The surface this antibody Fv covers on its target, an Lsm C-terminal domain-containing protein from Nitrososphaerota, combines loops bearing phenylalanine, proline and methionine with neighbouring helices and a strand that carry charged side chains.

Target sequence: MSSLVEKKYIEELSSIVGKRVRVDTEEGEVEGTLIAVDPLLNLIIEIKAETTIRIVYSSKVVKKITLLEELFDLKGLADRLNKVFPNMVKLREDIGAIIVMDKIKVTKSGVVEGTGPSAEKVKQVYDAYLQELKSKKE

Starting design: VH: EVQLVESGGGLVQPGGSLRLSCAASGFTDNDYFIHWVRQAPGKGLEWVASIYLKDGTTYYADSVKGRFTISADTSKNTAYLQMNSLRAEDTAVYYCARADFDSYFDSSEDTYWGQGTLVTVSS VL: DIQMTQSPSSLSASVGDRVTITCRASQSIGKWLAWYQQKPGKAPKLLIYSASNLQSGVPSRFSGSRSGTDFTLTISSLQPEDFATYYCQQGFSFLLTFGQGTKVEIK

The predicted pose of the binder on its target:
Amino acid sequence: MSSLVEKKYIEELSSIVGKRVRVDTEEGEVEGTLIAVDPLLNLIIEIKAETTIRIVYSSKVVKKITLLEELFDLKGLADRLNKVFPNMVKLREDIGAIIVMDKIKVTKSGVVEGTGPSAEKVKQVYDAYLQELKSKKE
Amino acid sequence: EVQLVESGGGLVQPGGSLRLSCAASGFTDNDYFIHWVRQAPGKGLEWVASIYLKDGTTYYADSVKGRFTISADTSKNTAYLQMNSLRAEDTAVYYCARADFDSYFDSSEDTYWGQGTLVTVSS
Amino acid sequence: DIQMTQSPSSLSASVGDRVTITCRASQSIGKWLAWYQQKPGKAPKLLIYSASNLQSGVPSRFSGSRSGTDFTLTISSLQPEDFATYYCQQGFSFLLTFGQGTKVEIK
Repeated sequence: MSSLVEKKYIEELSSIVGKRVRVDTEEGEVEGTLIAVDPLLNLIIEIKAETTIRIVYSSKVVKKITLLEELFDLKGLADRLNKVFPNMVKLREDIGAIIVMDKIKVTKSGVVEGTGPSAEKVKQVYDAYLQELKSKKE
Repeated sequence: EVQLVESGGGLVQPGGSLRLSCAASGFTDNDYFIHWVRQAPGKGLEWVASIYLKDGTTYYADSVKGRFTISADTSKNTAYLQMNSLRAEDTAVYYCARADFDSYFDSSEDTYWGQGTLVTVSS
Repeated sequence: DIQMTQSPSSLSASVGDRVTITCRASQSIGKWLAWYQQKPGKAPKLLIYSASNLQSGVPSRFSGSRSGTDFTLTISSLQPEDFATYYCQQGFSFLLTFGQGTKVEIK
């Protein structure tokens, strides 16, 4: 039990290395790229300004790490699909999918079932949504 | 061969009602859309309403929402446009058109048009 | 709603001229744009679908192209039978919209 929880915690921490984060401390907030983190939340942040610097934070001063990278939002995609296919979009959060026109299945990985012109439209909406997410982070 | 024939056009007073019919033949299933597109005299094409025959899902242009109702009788392969509270600006030739489910109305060889029926709304 | 802005609203040209009609979408619609020809008293006739695909039976002097949200119908050498009104139509959204049309008159 505790060994499985520890493995998942370490796995989740490792997955955010290289991503944009905000570190909250008593003295304020710092944004940067997470270069390293250990299970105790000792961490290294890289900040690119006029020069590139790295800051090492002791876990003792870190209150919170916030992942700033916007997560894929299945409901957000479904809303955009509904503008193209009104009343033909079913959000199935229980299976992590959106069903369009009762035959096209879309997940966070893209269109996984369905072919033809309507599936091509769904893929275009999906790709545009991904592009929106990337643009918002900039 | 797929064929579409509109009927039910005519002269009607403002505030009146008419029902248009679009009889379709040569279809092998109900997995397609019927669209109504109108054209006022001397004006351009304006989409009005659509229905997916398989499940009855409907779509309306804002200009007709609340006044027009599209419906279908799949046993007769016929779509209907019930037009209520008619106004002078509804005067037009009304076409029906059919498109495959997969294409909707982004046409290919499977899009068909009727010849149109004239609706005149005048005192 | 997706607005389709078509230009010009009319033009005059001579037989043999190259004619270009443009249509701009208010947002991305991908390739899902059709071009129709309509002669007086007749139903619209499909010329081009999916921006650039020529419908069966349509003369090869007609062509379509896309650049982003700008779409172009070209008649490479205008013929007397090409006197008509031309419409673009987006089919990306189920809420369909047409351009306002371009009347082509022969001088």

The structures and outcomes here are all computed, and none has been measured. H: and L: mark the binder's heavy and light chains, each numbered sequentially, and residues without a prefix belong to the target. Each mutant is made from the incumbent, the best design so far.

## Mutant 1

What do H:D55Q, L:I29P and L:K31H do together?

Prediction: The mutant is inferior by the score, so the starting design stays. The CDR-H2 swap removes a negative charge near the target's D102, but CDR-L1 gives up the lysine that pairs with E120 and takes a proline where L:I29 grazes Q124. The mutant cannot be placed reliably, and the lost salt bridge is only one possible cause.

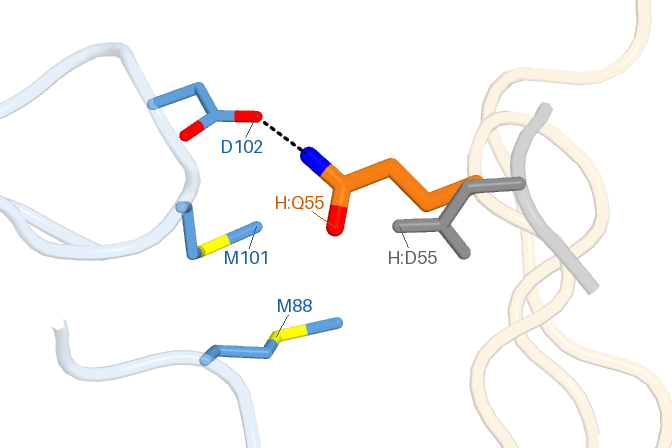
H:D55Q is shown near M88, M101 and D102, with the old side chain gray, the new one orange and target residues blue. Dashes in these pictures mark polar contacts in a single prediction; the text goes by what most predictions agree on, which may be fewer bonds.

## Mutant 2

How does L:G91D fare in CDR-L3?

Prediction: It is superior by the score and becomes the incumbent. Its backbone hydrogen bond to K121 is unchanged, so the benefit may be indirect: H:D102 gains hydrogen bonds to S118, although L:F94 loses its packing against P86.

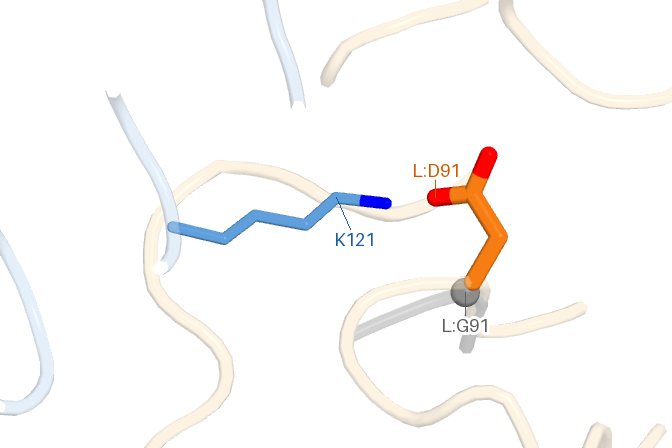
L:G91D is shown beside K121.

## Mutant 3

What follows from combining H:Y59I, H:D102G and L:F92E?

Prediction: By the score this mutant is far inferior, and it is dropped. In the incumbent, H:Y59 hydrogen-bonds to the P86 backbone, H:D102 bonds to S118, and L:F92 lies against V84, K121, Q124 and V125. The swaps remove the groups making those contacts, and no dependable complex emerges to show which loss matters most.

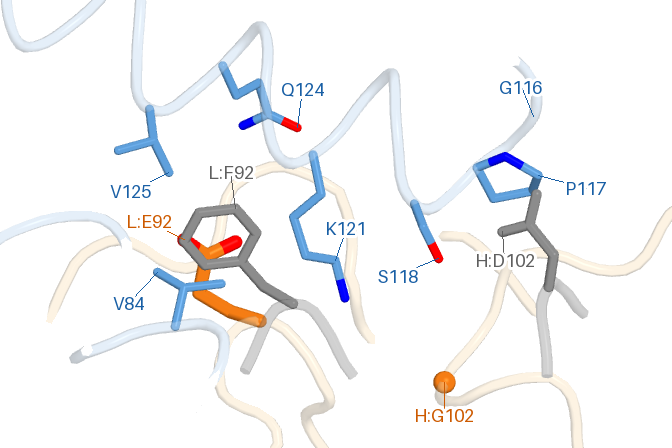
L:F92E and H:D102G appear with target residues including V84, S118, K121 and V125.

## Mutant 4

Does H:D31E in CDR-H1 make a difference?

Prediction: It is about level with the incumbent and is not kept. Either acid forms a salt bridge with K103, which suggests that this contact tolerates a change in length.

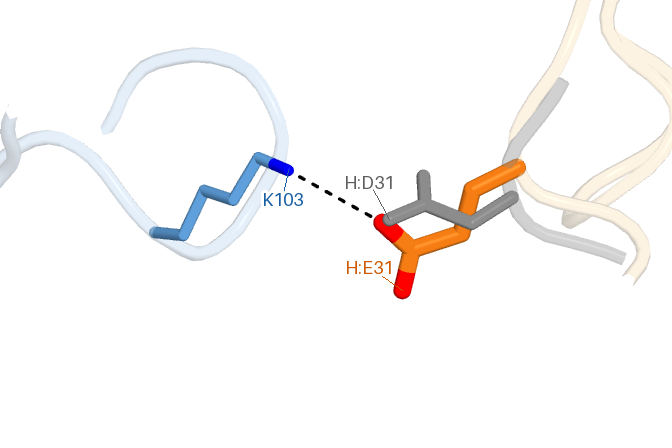
H:D31E is shown beside K103.

## Mutant 5

What about H:F105L in CDR-H3?

Prediction: The score is essentially unchanged, and the incumbent stays. Neither side chain touches the target consistently, and H:F101 loses its contact with M101 at no evident cost.

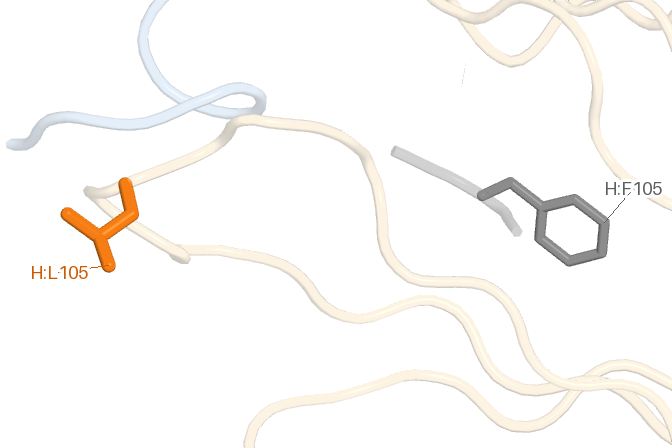
H:F105L is shown with the old binder laid onto the new pose and no target residue near enough to draw.

## Mutant 6

What happens with L:W32Y in CDR-L1?

Prediction: The swap is far inferior by the score and is discarded. The tryptophan rests on P117, E120 and K121 and hydrogen-bonds to Q124, whereas the tyrosine mutant has no reliable placement. The smaller ring probably cannot supply both the broad cover and the bond along this helix.

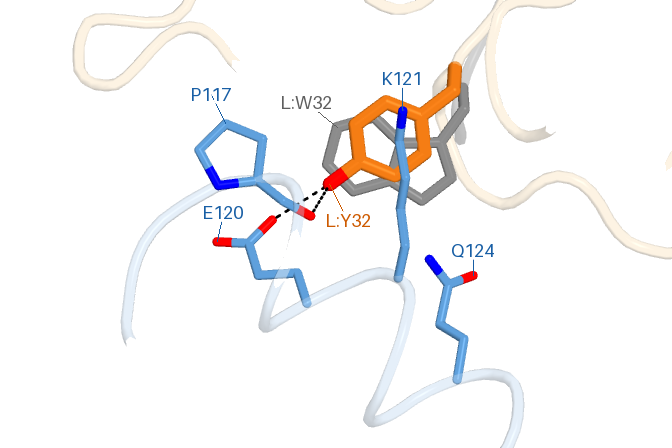
L:W32Y appears with P117, E120, K121 and Q124.

## Mutant 7

How do H:F101H, L:W32E and L:S93M perform as a set?

Prediction: They are inferior by the score by a wide margin, and none is kept. Beforehand, H:F101 contacts M101 and S118, L:W32 covers the helix, and L:S93 only brushes K83 and V84. The new arrangement is uncertain. Losing the tryptophan could be enough, given the previous mutant, and an acid near E120 may add repulsion.

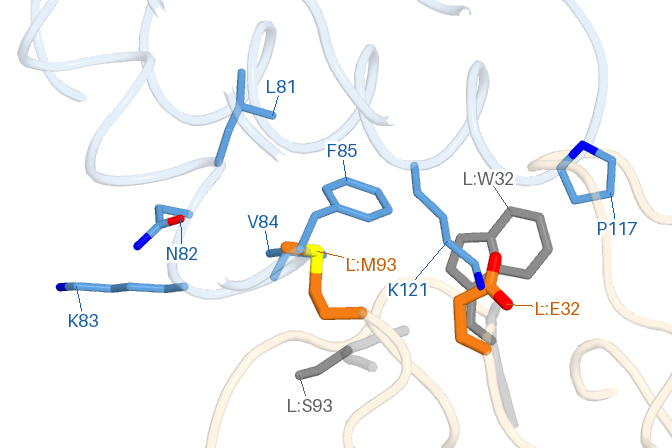
L:W32E and L:S93M are laid onto the earlier design's pose, near residues including K83, V84, P117 and K121.

## Mutant 8

What comes of pairing H:D102E with L:F94Y?

Prediction: The pair is inferior by the score, leaving the incumbent in place. H:E102 still bonds to S118 and gains a salt bridge with K121, but loses the packing and the bond to the S118 backbone. L:Y94 trades contact with M101 for a hydrogen bond to S118. The new polar contacts may not repay the lost fit, though neither swap is tested alone.

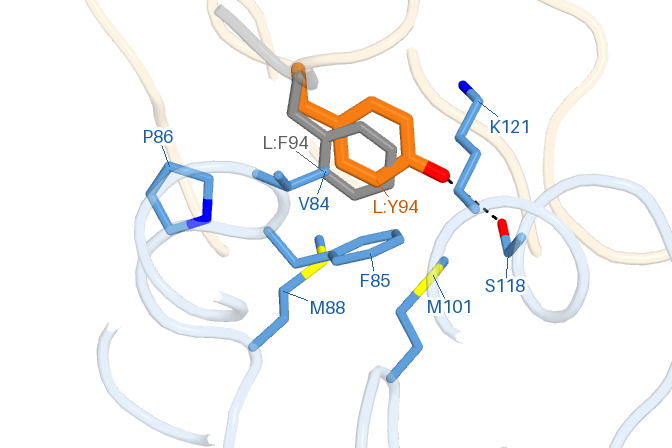
L:F94Y is shown among residues including V84, F85, M88, M101 and S118.

## Mutant 9

Where do H:Y59W and H:F101Y leave the design?

Prediction: Superior by the score, this mutant takes over as incumbent. In CDR-H2, H:W59 keeps the hydrogen bond and packing at P86 and also reaches M88, while the H:T58 backbone gains a bond to N87. In CDR-H3, H:Y101 stays on M101 and exchanges S118 for K103. Fuller cover of the target loop is a plausible reason, but the credit belongs to the pair.

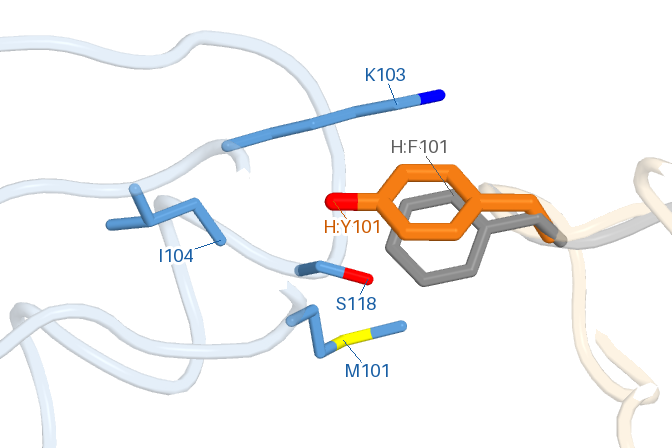
H:F101Y appears with M101, K103, I104 and S118.

## Mutant 10

What is the effect of L:F94E in CDR-L3?

Prediction: It proves far inferior by the score and is set aside. The backbone bond to V84 and the contacts with F85 and P86 survive, but those with M88 and M101 vanish. A carboxylate probably suits this nonpolar patch poorly, and new contact between H:Y104 and P117 does not compensate.

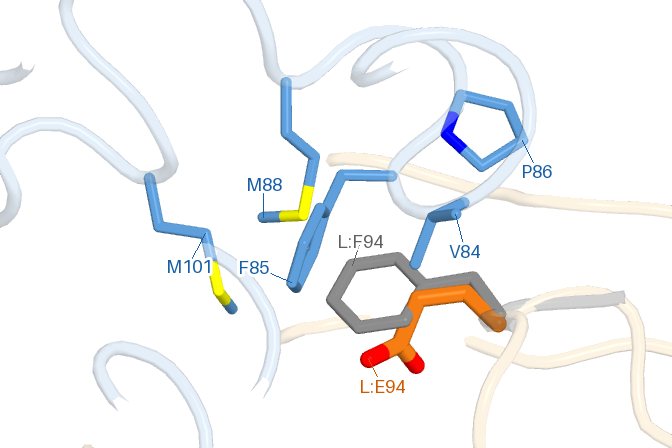
L:F94E is shown with V84, F85, P86, M88 and M101.

## Mutant 11

How does the design respond to H:Y104E with L:D91Y?

Prediction: It roughly ties with the incumbent, which stays. H:E104 skims G116 and P117, where the tyrosine has no lasting contact, and L:Y91 keeps the backbone bond to K121. New hydrogen bonds join L:F92 to K121 and L:S93 to K83, while H:Y101 leaves M101 and K103 and L:W32 leaves P117. These gains and losses may cancel.

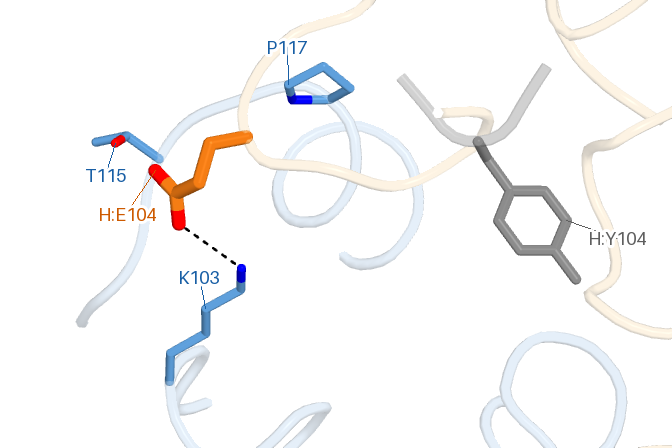
H:Y104E is shown near K103, T115 and P117, with the old binder laid onto the new pose.

## Mutant 12

What does L:F92D do on its own?

Prediction: The result is far inferior by the score, so the phenylalanine remains. Its ring sits against V84, K121, Q124 and V125, and with aspartate no trustworthy complex is found. A short acid presumably cannot replace that nonpolar packing, which also fits the mutant containing L:F92E.

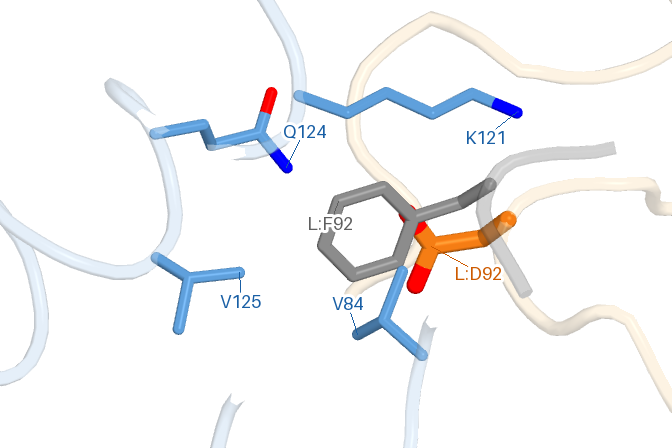
L:F92D appears with V84, K121, Q124 and V125.

## Mutant 13

What happens when H:T57L, L:D91N and L:F94I come together?

Prediction: The combination is superior by the score and is the new incumbent. H:L57 only grazes N87 and M101, whereas threonine rests on N87 and M88. L:N91 and L:I94 keep their backbone bonds, and the isoleucine holds P86 and M88 but releases F85 and M101.

CDR-H3 gains backbone bonds from H:D102 to K121 and from H:Y104 to S118, and H:F105 meets K103. Meanwhile H:Y52 leaves M88, and H:Y101 leaves M101 and K103. The benefit may lie in this rearrangement, which cannot be traced to any single swap.

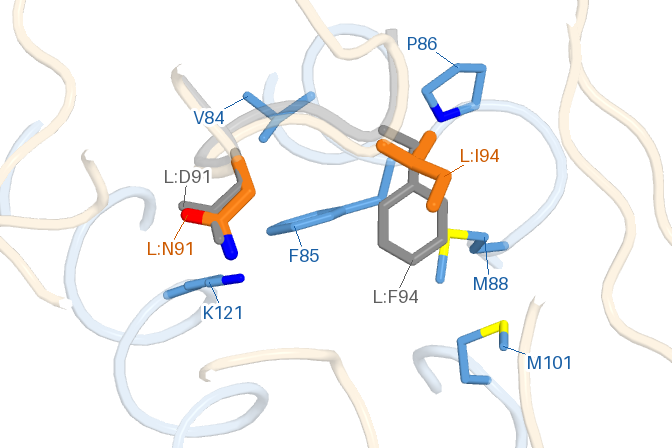
L:F94I and L:D91N are shown with V84, F85, P86, M88, M101 and K121.

## Mutant 14

How does H:F33W fare in CDR-H1?

Prediction: It is inferior by the score and is not adopted. Phenylalanine just reaches M101, while tryptophan settles against M88, and H:Y101 regains M101 and K103. However, the backbone bonds from H:T58 to N87, H:D102 to K121 and H:Y104 to S118 disappear, suggesting that the bulkier ring displaces neighbouring loops.

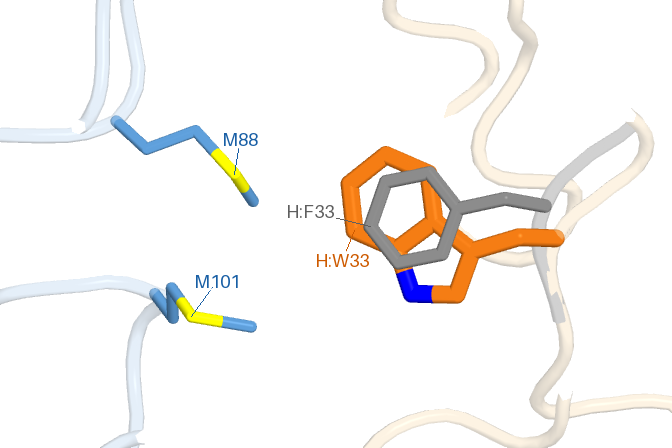
H:F33W is shown beside M88 and M101.

## What the target asks of a binder

The best design overall is mutant 13, far superior to the start by the score and with a confidently modelled interface. It carries H:T57L, H:Y59W, H:F101Y, L:G91N and L:F94I.

Its sequence: VH: EVQLVESGGGLVQPGGSLRLSCAASGFTDNDYFIHWVRQAPGKGLEWVASIYLKDGLTWYADSVKGRFTISADTSKNTAYLQMNSLRAEDTAVYYCARADYDSYFDSSEDTYWGQGTLVTVSS VL: DIQMTQSPSSLSASVGDRVTITCRASQSIGKWLAWYQQKPGKAPKLLIYSASNLQSGVPSRFSGSRSGTDFTLTISSLQPEDFATYYCQQNFSILLTFGQGTKVEIK

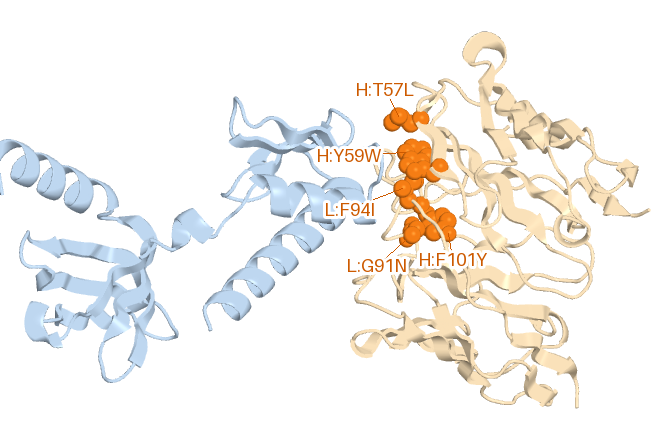
The whole final complex is shown with the target pale blue, the binder pale orange and side chains that differ from the start as orange spheres.

The predictions favor tryptophan at L:32 and phenylalanine at L:92 against the helix around K121 and Q124. On the loop around P86 and M88, they favor a hydrophobic side chain at L:94, whose backbone bonds to V84, and a large aromatic at H:59. In the best design, H:Y104 and H:F105 cover F85, M88, M101 and K103, while the CDR-H3 backbone bonds to S118 and K121. Either acid at H:31 pairs with K103, and lysine at L:31 pairs with E120. L:91 bonds through its backbone and accepts varied side chains.

The predictions argue against acids at L:32, L:92 or L:94, a smaller ring at L:32, and extra bulk at H:33.